Mutating a minibinder against a Bacillales DNA-binding protein

The target is a DNA-binding protein from Bacillales.

Target sequence: MEYEVVYMKADYEPWWMFEDWEKMVQVRKHFETAEEAKGYLGELKNEFSAKYNYAEERNDCFFAYWSDCERMFCEGCDEDLQIFHGIISLVNGKPASITLINNSNI

Starting minibinder sequence: SRERARLREQLRALFDALVRAAREQGGLSAEDAAAHIRFARDVLEQVRGDPDLSASDIRSALRIMLRRFKSAGYEVDPRLELLFRFR

Predicted starting complex, target first:
């Protein structure tokens, strides 16, 4: 089993995982155990909860953090874009909850 | 709601318009144009593959697709741009 926790920064929420999502990745860490991955995920969630005003989670594997004031002007769109700080947990390369994994095999 | 169905139709119409614009207007290499079309297709297929998306999610997908193409320098039918502005 390969566990990963990814931090991405994009103008869309992490649950979309659009075709270019890997280009938006800032940090990607690999773990051999769910416990190590849970620890890192918890650290990031704690840090981002303290730093950003809003949060939304989906499927217990996508976590979005943002503040209204952090935006980027898009000249082609003539609009300010909301910046999202996204965290994704992955199991064997696919989005999955790592907090619900049964550890009885350890 | 009828709003979600309308937004899904608009997303398909936007995709078709963006493919046409990429083919007709030029200004990018064939490789760059293909990459933008692949991105737009991925957006469309994710929305089509999830019938439970909210109207807000579908509007977000419309905006994302449109923004990517405008950032690449393509001009888009002004009627379709209004979808981007109705948040």
């Amino acid at each position: 089993m390969e566990y990963e926790v990814v931090y991405m920064k994009a103008d869309y929420e992490p649950w979309w995982m659009f075709e270019d999502w890997e280009k938006m990745v800032q940090v990607r860490k690999h773990f051999e155990t769910a416990e190590e991955a849970k620890g890192y995920l918890g650290e990031l969630k704690n840090e981002f909860s303290a730093k950003y005003n809003y949060a939304e989670e989906r499927n217990d594997c996508f976590f979005a953090y943002w503040s209204d004031c952090e935006r980027m002007f898009c000249e082609g769109c003539d609009e300010d874009l909301q910046i999202f700080h996204g965290i994704i947990s992955l199991v064997n390369g696919k989005p999955a909850s790592i907090t619900l994994i049964n550890n009885s095999n350890i | 709601s009828r709003e979600r169905a309308r937004l899904r139709e608009q997303l398909r119409a936007l995709f078709d318009a963006l493919v046409r614009a990429a083919r007709e207007q030029g200004g990018l290499s064939a490789e760059d144009a293909a990459a933008h079309i692949r991105f737009a297709r991925d957006v469309l297929e994710q929305v089509r593959g999830d019938p439970d998306l909210s109207a807000s999610d579908i509007r977000s997908a419309l905006r994302i697709m449109l923004r990517r193409f405008k950032s690449a320098g393509y001009e888009v039918d002004p009627r379709l741009e209004l979808l981007f502005r109705f948040r």

Every structure and every verdict on binding here comes from a computed prediction of the interface, not from a measurement.

The first candidate puts leucine in place of Arg63, in the binder's third helix. The starting design, our initial reference, has no reliably modelled position on the target, so the arginine's contacts are unknown. The mutation is expected to enhance affinity, and this candidate becomes the reference. Leu63 makes no consistent contact with the target, so any benefit may be indirect, perhaps through the packing of the helix.

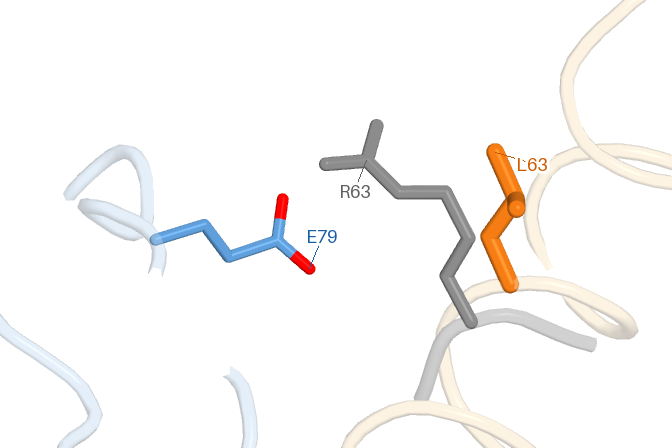
Leucine (orange) in place of binder Arg63 (gray), with target Glu79 (blue). In every panel, a dashed line is a polar contact in that particular model; only those that persist from model to model count as bonds in the text.

Next comes lysine in place of Arg67, a third-helix residue that rests against target Cys77, Glu79 and Leu81 and forms a salt bridge with that glutamate. Predicted affinity falls, so Arg67 stays. The candidate cannot be placed on the target with confidence. Since lysine keeps the charge, arginine's reach and broad guanidinium group probably matter too.

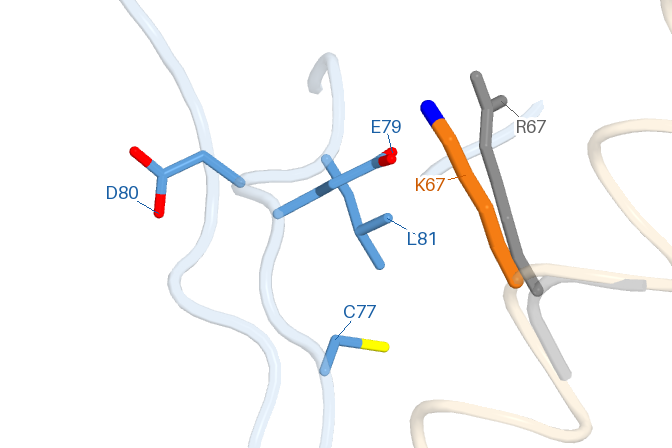
Lysine in place of binder Arg67, with target Cys77, Glu79, Asp80 and Leu81.

Binder Leu53 lies in a loop, against target Trp16. Tyrosine in its place is predicted to weaken binding and is not kept. The model no longer settles on a binding arrangement, possibly because an aromatic ring is too bulky for the space beside the tryptophan.

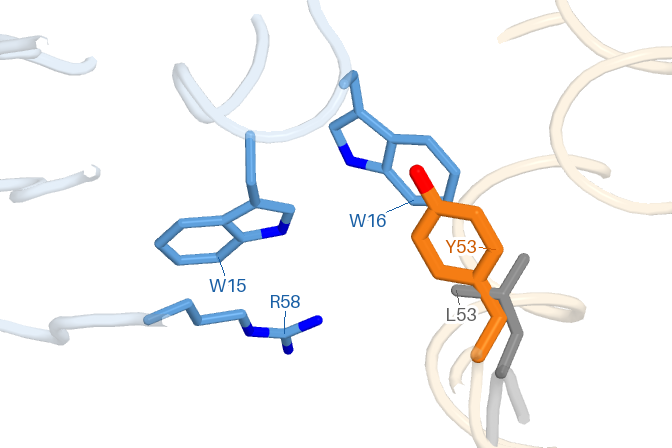
Tyrosine in place of binder Leu53, with target Trp15, Trp16 and Arg58.

In the second helix, glutamate goes in place of Ala34, which has no lasting contact with the target. The mutation is predicted to be neutral, and the reference is unchanged. Glu34 finds no partner either, which may explain why the added charge matters little.

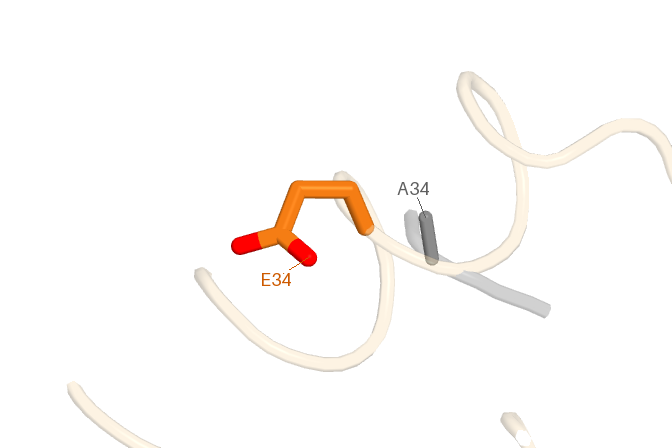
Glutamate in place of binder Ala34, with no target residue near enough to show.

Ser71, in the binder's third helix, just grazes target Cys74, Gly76 and Cys77. A candidate with valine in its place scores below the reference and is set aside. Its position on the target is uncertain. The branched side chain may crowd this close approach, and valine is also a modest helix former.

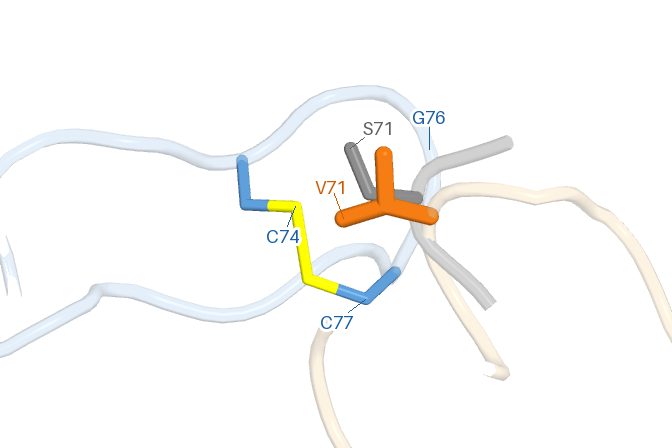
Valine in place of binder Ser71, with target Cys74, Gly76 and Cys77.

Another candidate has alanine in place of Ser71, facing the same patch. Predicted affinity rises, and Ala71 joins the reference. It brushes those target residues as lightly as serine does. A plausible reading is that alanine stays small while favoring the helix and sparing the cost of partly burying a hydroxyl group.

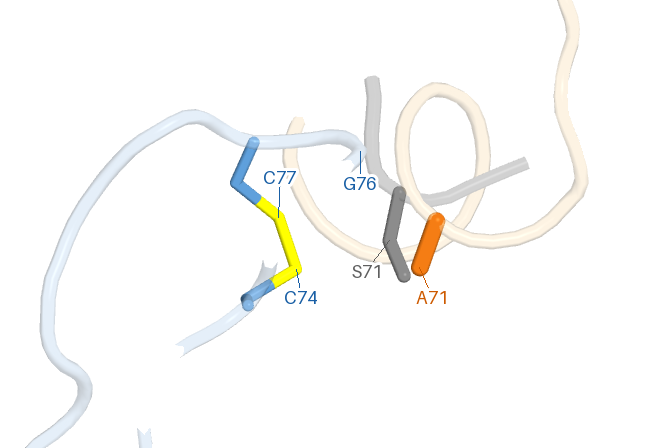
Alanine in place of binder Ser71, with target Cys74, Gly76 and Cys77.

Two second-helix mutations now come together: valine in place of Ala33 and threonine in place of Gln46. Ala33 has no regular target contact, while Gln46 hydrogen-bonds to the backbone of target Trp16 and Met17 and leans on Phe18. The pair is expected to enhance affinity greatly, and both are carried forward. Val33 does not engage the target. Thr46 gives up the hydrogen bonds but sits against both Trp16 and Phe18, and binder Ile64 gains contact with Trp16. Closer nonpolar packing around these rings may be the reason, although neither mutation is tested alone.

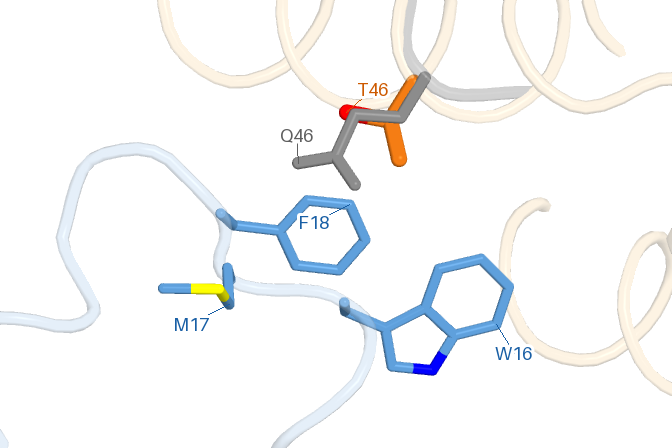
Threonine in place of binder Gln46, with target Trp16, Met17 and Phe18.

Near the binder's C terminus, glycine is tried in place of Phe86, a loop residue without persistent target contact. This is predicted to be deleterious, and Phe86 remains. Gly86 also lacks such contact, so the interface offers no explanation. The ring may help hold the binder's own fold together.

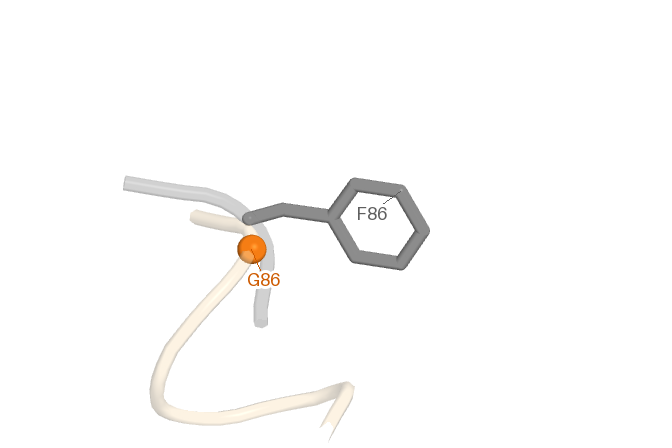
Glycine in place of binder Phe86, with no target residue near enough to show.

Val47, in the binder's second helix, makes only glancing contact with target Trp16. With phenylalanine in its place, predicted affinity falls sharply, and the reference keeps valine. No dependable binding arrangement emerges, which suggests that a large ring does not fit at this edge of the interface.

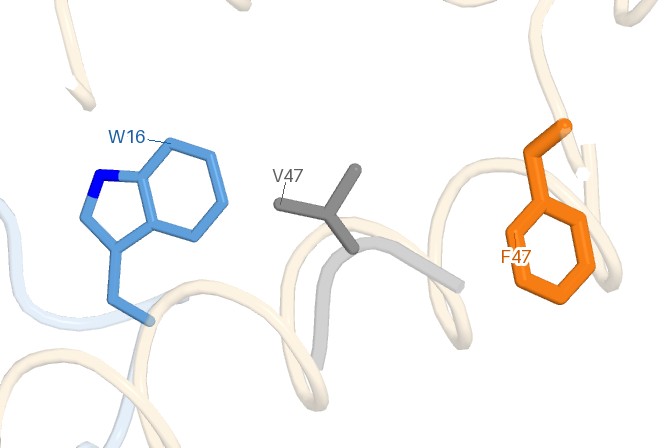
Phenylalanine in place of binder Val47, overlaid on the reference's pose, with target Trp16.

The same helix next receives leucine in place of Phe39, which lies against target Phe18. The candidate scores far below the reference and is dropped. The model cannot dock it with any certainty. Leucine is still hydrophobic, so the size and flat aromatic face of phenylalanine are probably what this spot needs.

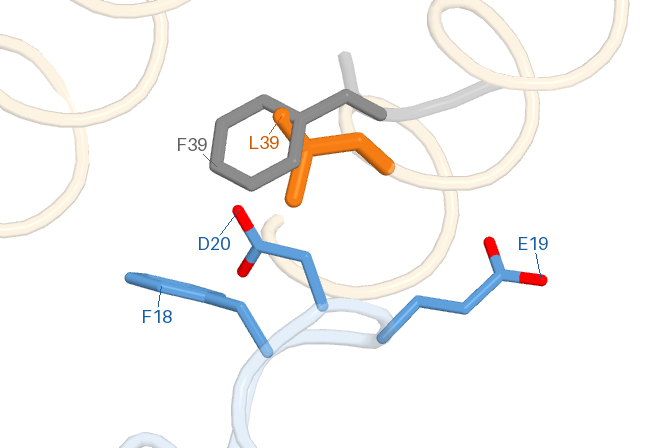
Leucine in place of binder Phe39, with target Phe18, Glu19 and Asp20.

Serine now returns in place of Ala71, which lightly touches target Cys74, Gly76 and Cys77. The reversal is expected to reduce affinity, so Ala71 stays. Serine makes the same faint contacts, pointing again to helix preference or polarity as the likely difference.

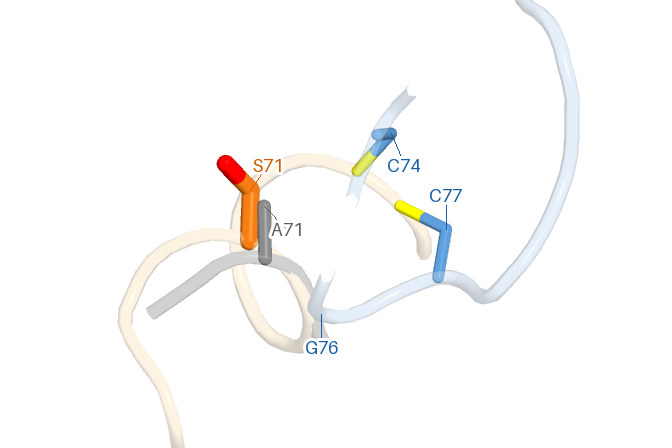
Serine in place of binder Ala71, with target Cys74, Gly76 and Cys77.

Arg68, in the binder's third helix, forms salt bridges with target Asp11 and Asp20. Lysine in its place is predicted to strengthen binding, and the candidate becomes the reference. Lys68 keeps only the bridge to Asp20. Losing a bridge does not itself explain a gain, but the slimmer side chain may be easier to accommodate here.

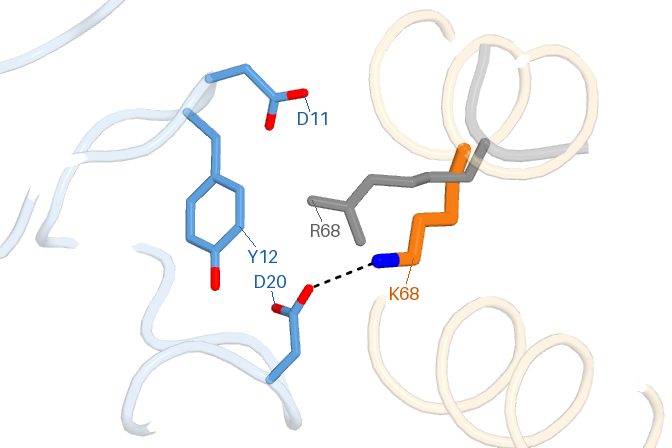
Lysine in place of binder Arg68, with target Asp11, Tyr12 and Asp20.

Back in the loop, phenylalanine goes in place of Leu53, the neighbor of target Trp16. The mutation is predicted to be strongly deleterious and is discarded. Phe53 still meets Trp16, so contact alone is not enough. Taken with the tyrosine result, this suggests that leucine's smaller, branched shape fits better than an aromatic ring.

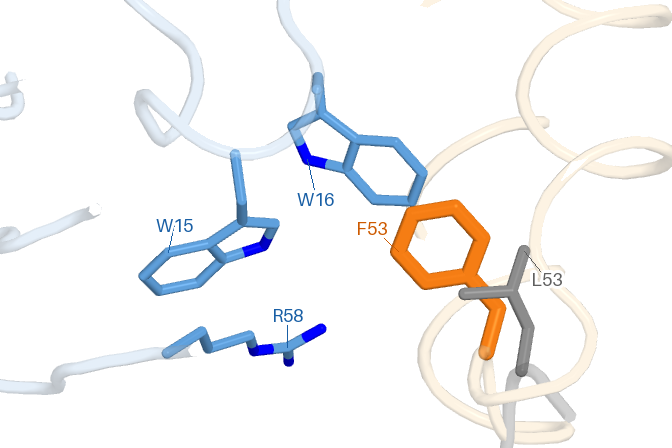
Phenylalanine in place of binder Leu53, with target Trp15, Trp16 and Arg58.

The next candidate combines alanine in place of Val43, a second-helix residue touching target Phe18, with arginine in place of Lys68, which pairs with target Asp20. Predicted affinity falls steeply, and neither mutation is kept. Ala43 still reaches Phe18, but binder Thr46 no longer does. Arg68 bridges to target Asp11 and Asp20 and rests on Tyr12. Looser packing around Phe18 may add to the disadvantage already seen for arginine, though the alanine's share is not isolated.

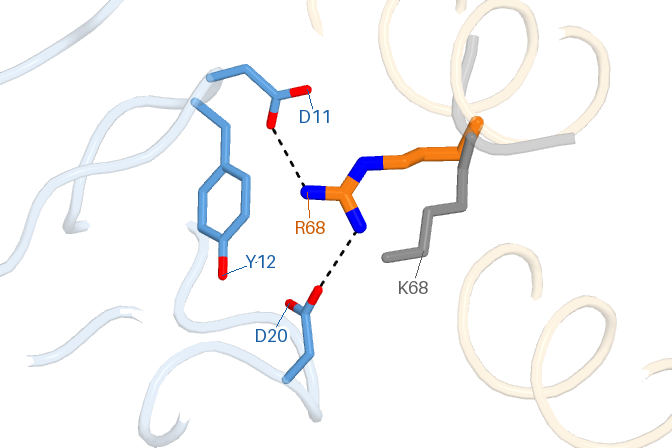
Arginine in place of binder Lys68, with target Asp11, Tyr12 and Asp20.

Ser56, in the binder's third helix, has no stable partner on the target. Arginine in its place is expected to reduce affinity, and the reference stands. Arg56 gains no partner either, so the contacts leave this result unexplained.

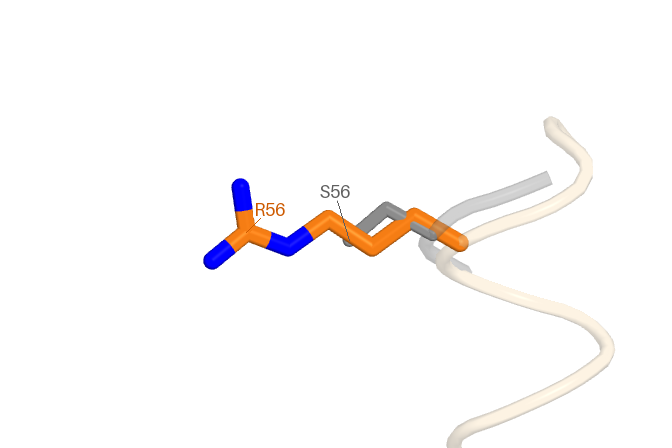
Arginine in place of binder Ser56, with no target residue near enough to show.

In the first helix, glutamate is tried in place of Ala13, which makes no sustained target contact. The candidate scores about level with the reference and is not adopted. Glu13 likewise stays out of the interface, where the extra charge is presumably tolerated.

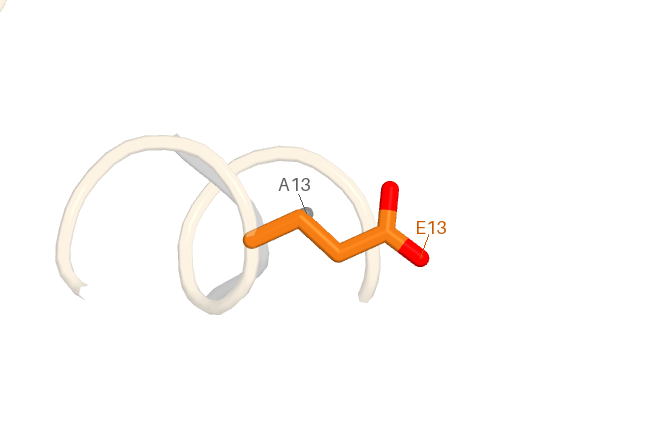
Glutamate in place of binder Ala13, with no target residue near enough to show.

Arginine then returns in place of Leu63, a third-helix residue with no consistent target contact. This is predicted to weaken binding greatly, so leucine is retained. Arg63 forms no lasting contact of its own, but binder Ala61 loses its contact with target Trp16. Position 63 may therefore influence how the helix is presented to the target.

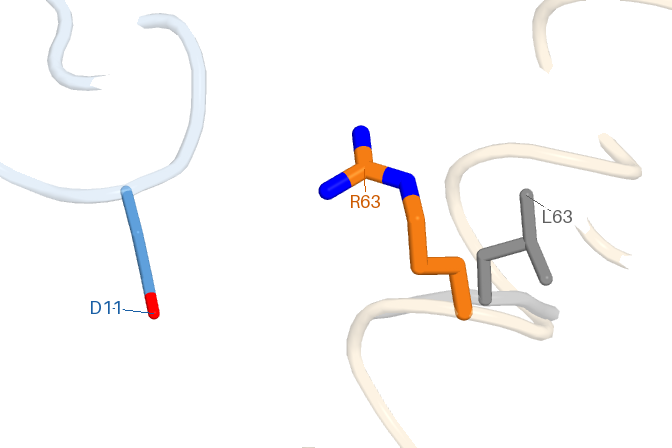
Arginine in place of binder Leu63, with target Asp11.

The best design overall is the reference carrying Val33, Thr46, Leu63, Lys68 and Ala71. It scores far above the starting design, and its interface is modelled with confidence.

Final minibinder sequence: SRERARLREQLRALFDALVRAAREQGGLSAEDVAAHIRFARDVLETVRGDPDLSASDIRSALLIMLRKFKAAGYEVDPRLELLFRFR

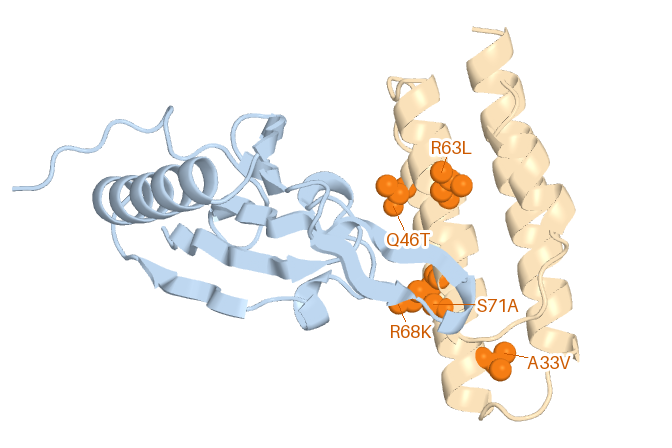
The whole final complex, with the target in pale blue, the binder in pale orange and the side chains that differ from the start as orange spheres.

The predictions favor a binder that fits closely around the target's Trp16 and Phe18. Binder Thr46, Leu53, Asp57, Ala61 and Ile64 surround Trp16, while Phe39, Asp42, Val43, Thr46 and Ile64 meet Phe18, with Ile64 also reaching target Tyr12. Shape appears to matter as much as hydrophobicity: the preferred residues are phenylalanine at 39, valine at 47 and leucine at 53. Valine at 43 and threonine at 46 are supported too, but only by paired mutations.

Around this core, the modelled interface pairs opposite charges: binder Arg38 with target Glu19, Asp57 with target Arg58, Arg67 with target Glu79, and Lys68 with target Asp20. Arginine is favored at 67 and lysine at 68, so the two are not interchangeable. Binder Arg67 and Lys70 also lie against target Cys77, beside which position 71 does best with a small alanine.

The predictions argue against aromatic rings at binder positions 47 and 53, leucine at 39, and valine or serine at 71. They also disfavor arginine at 56 or 63 and glycine at 86, even though none of these positions steadily touches the target.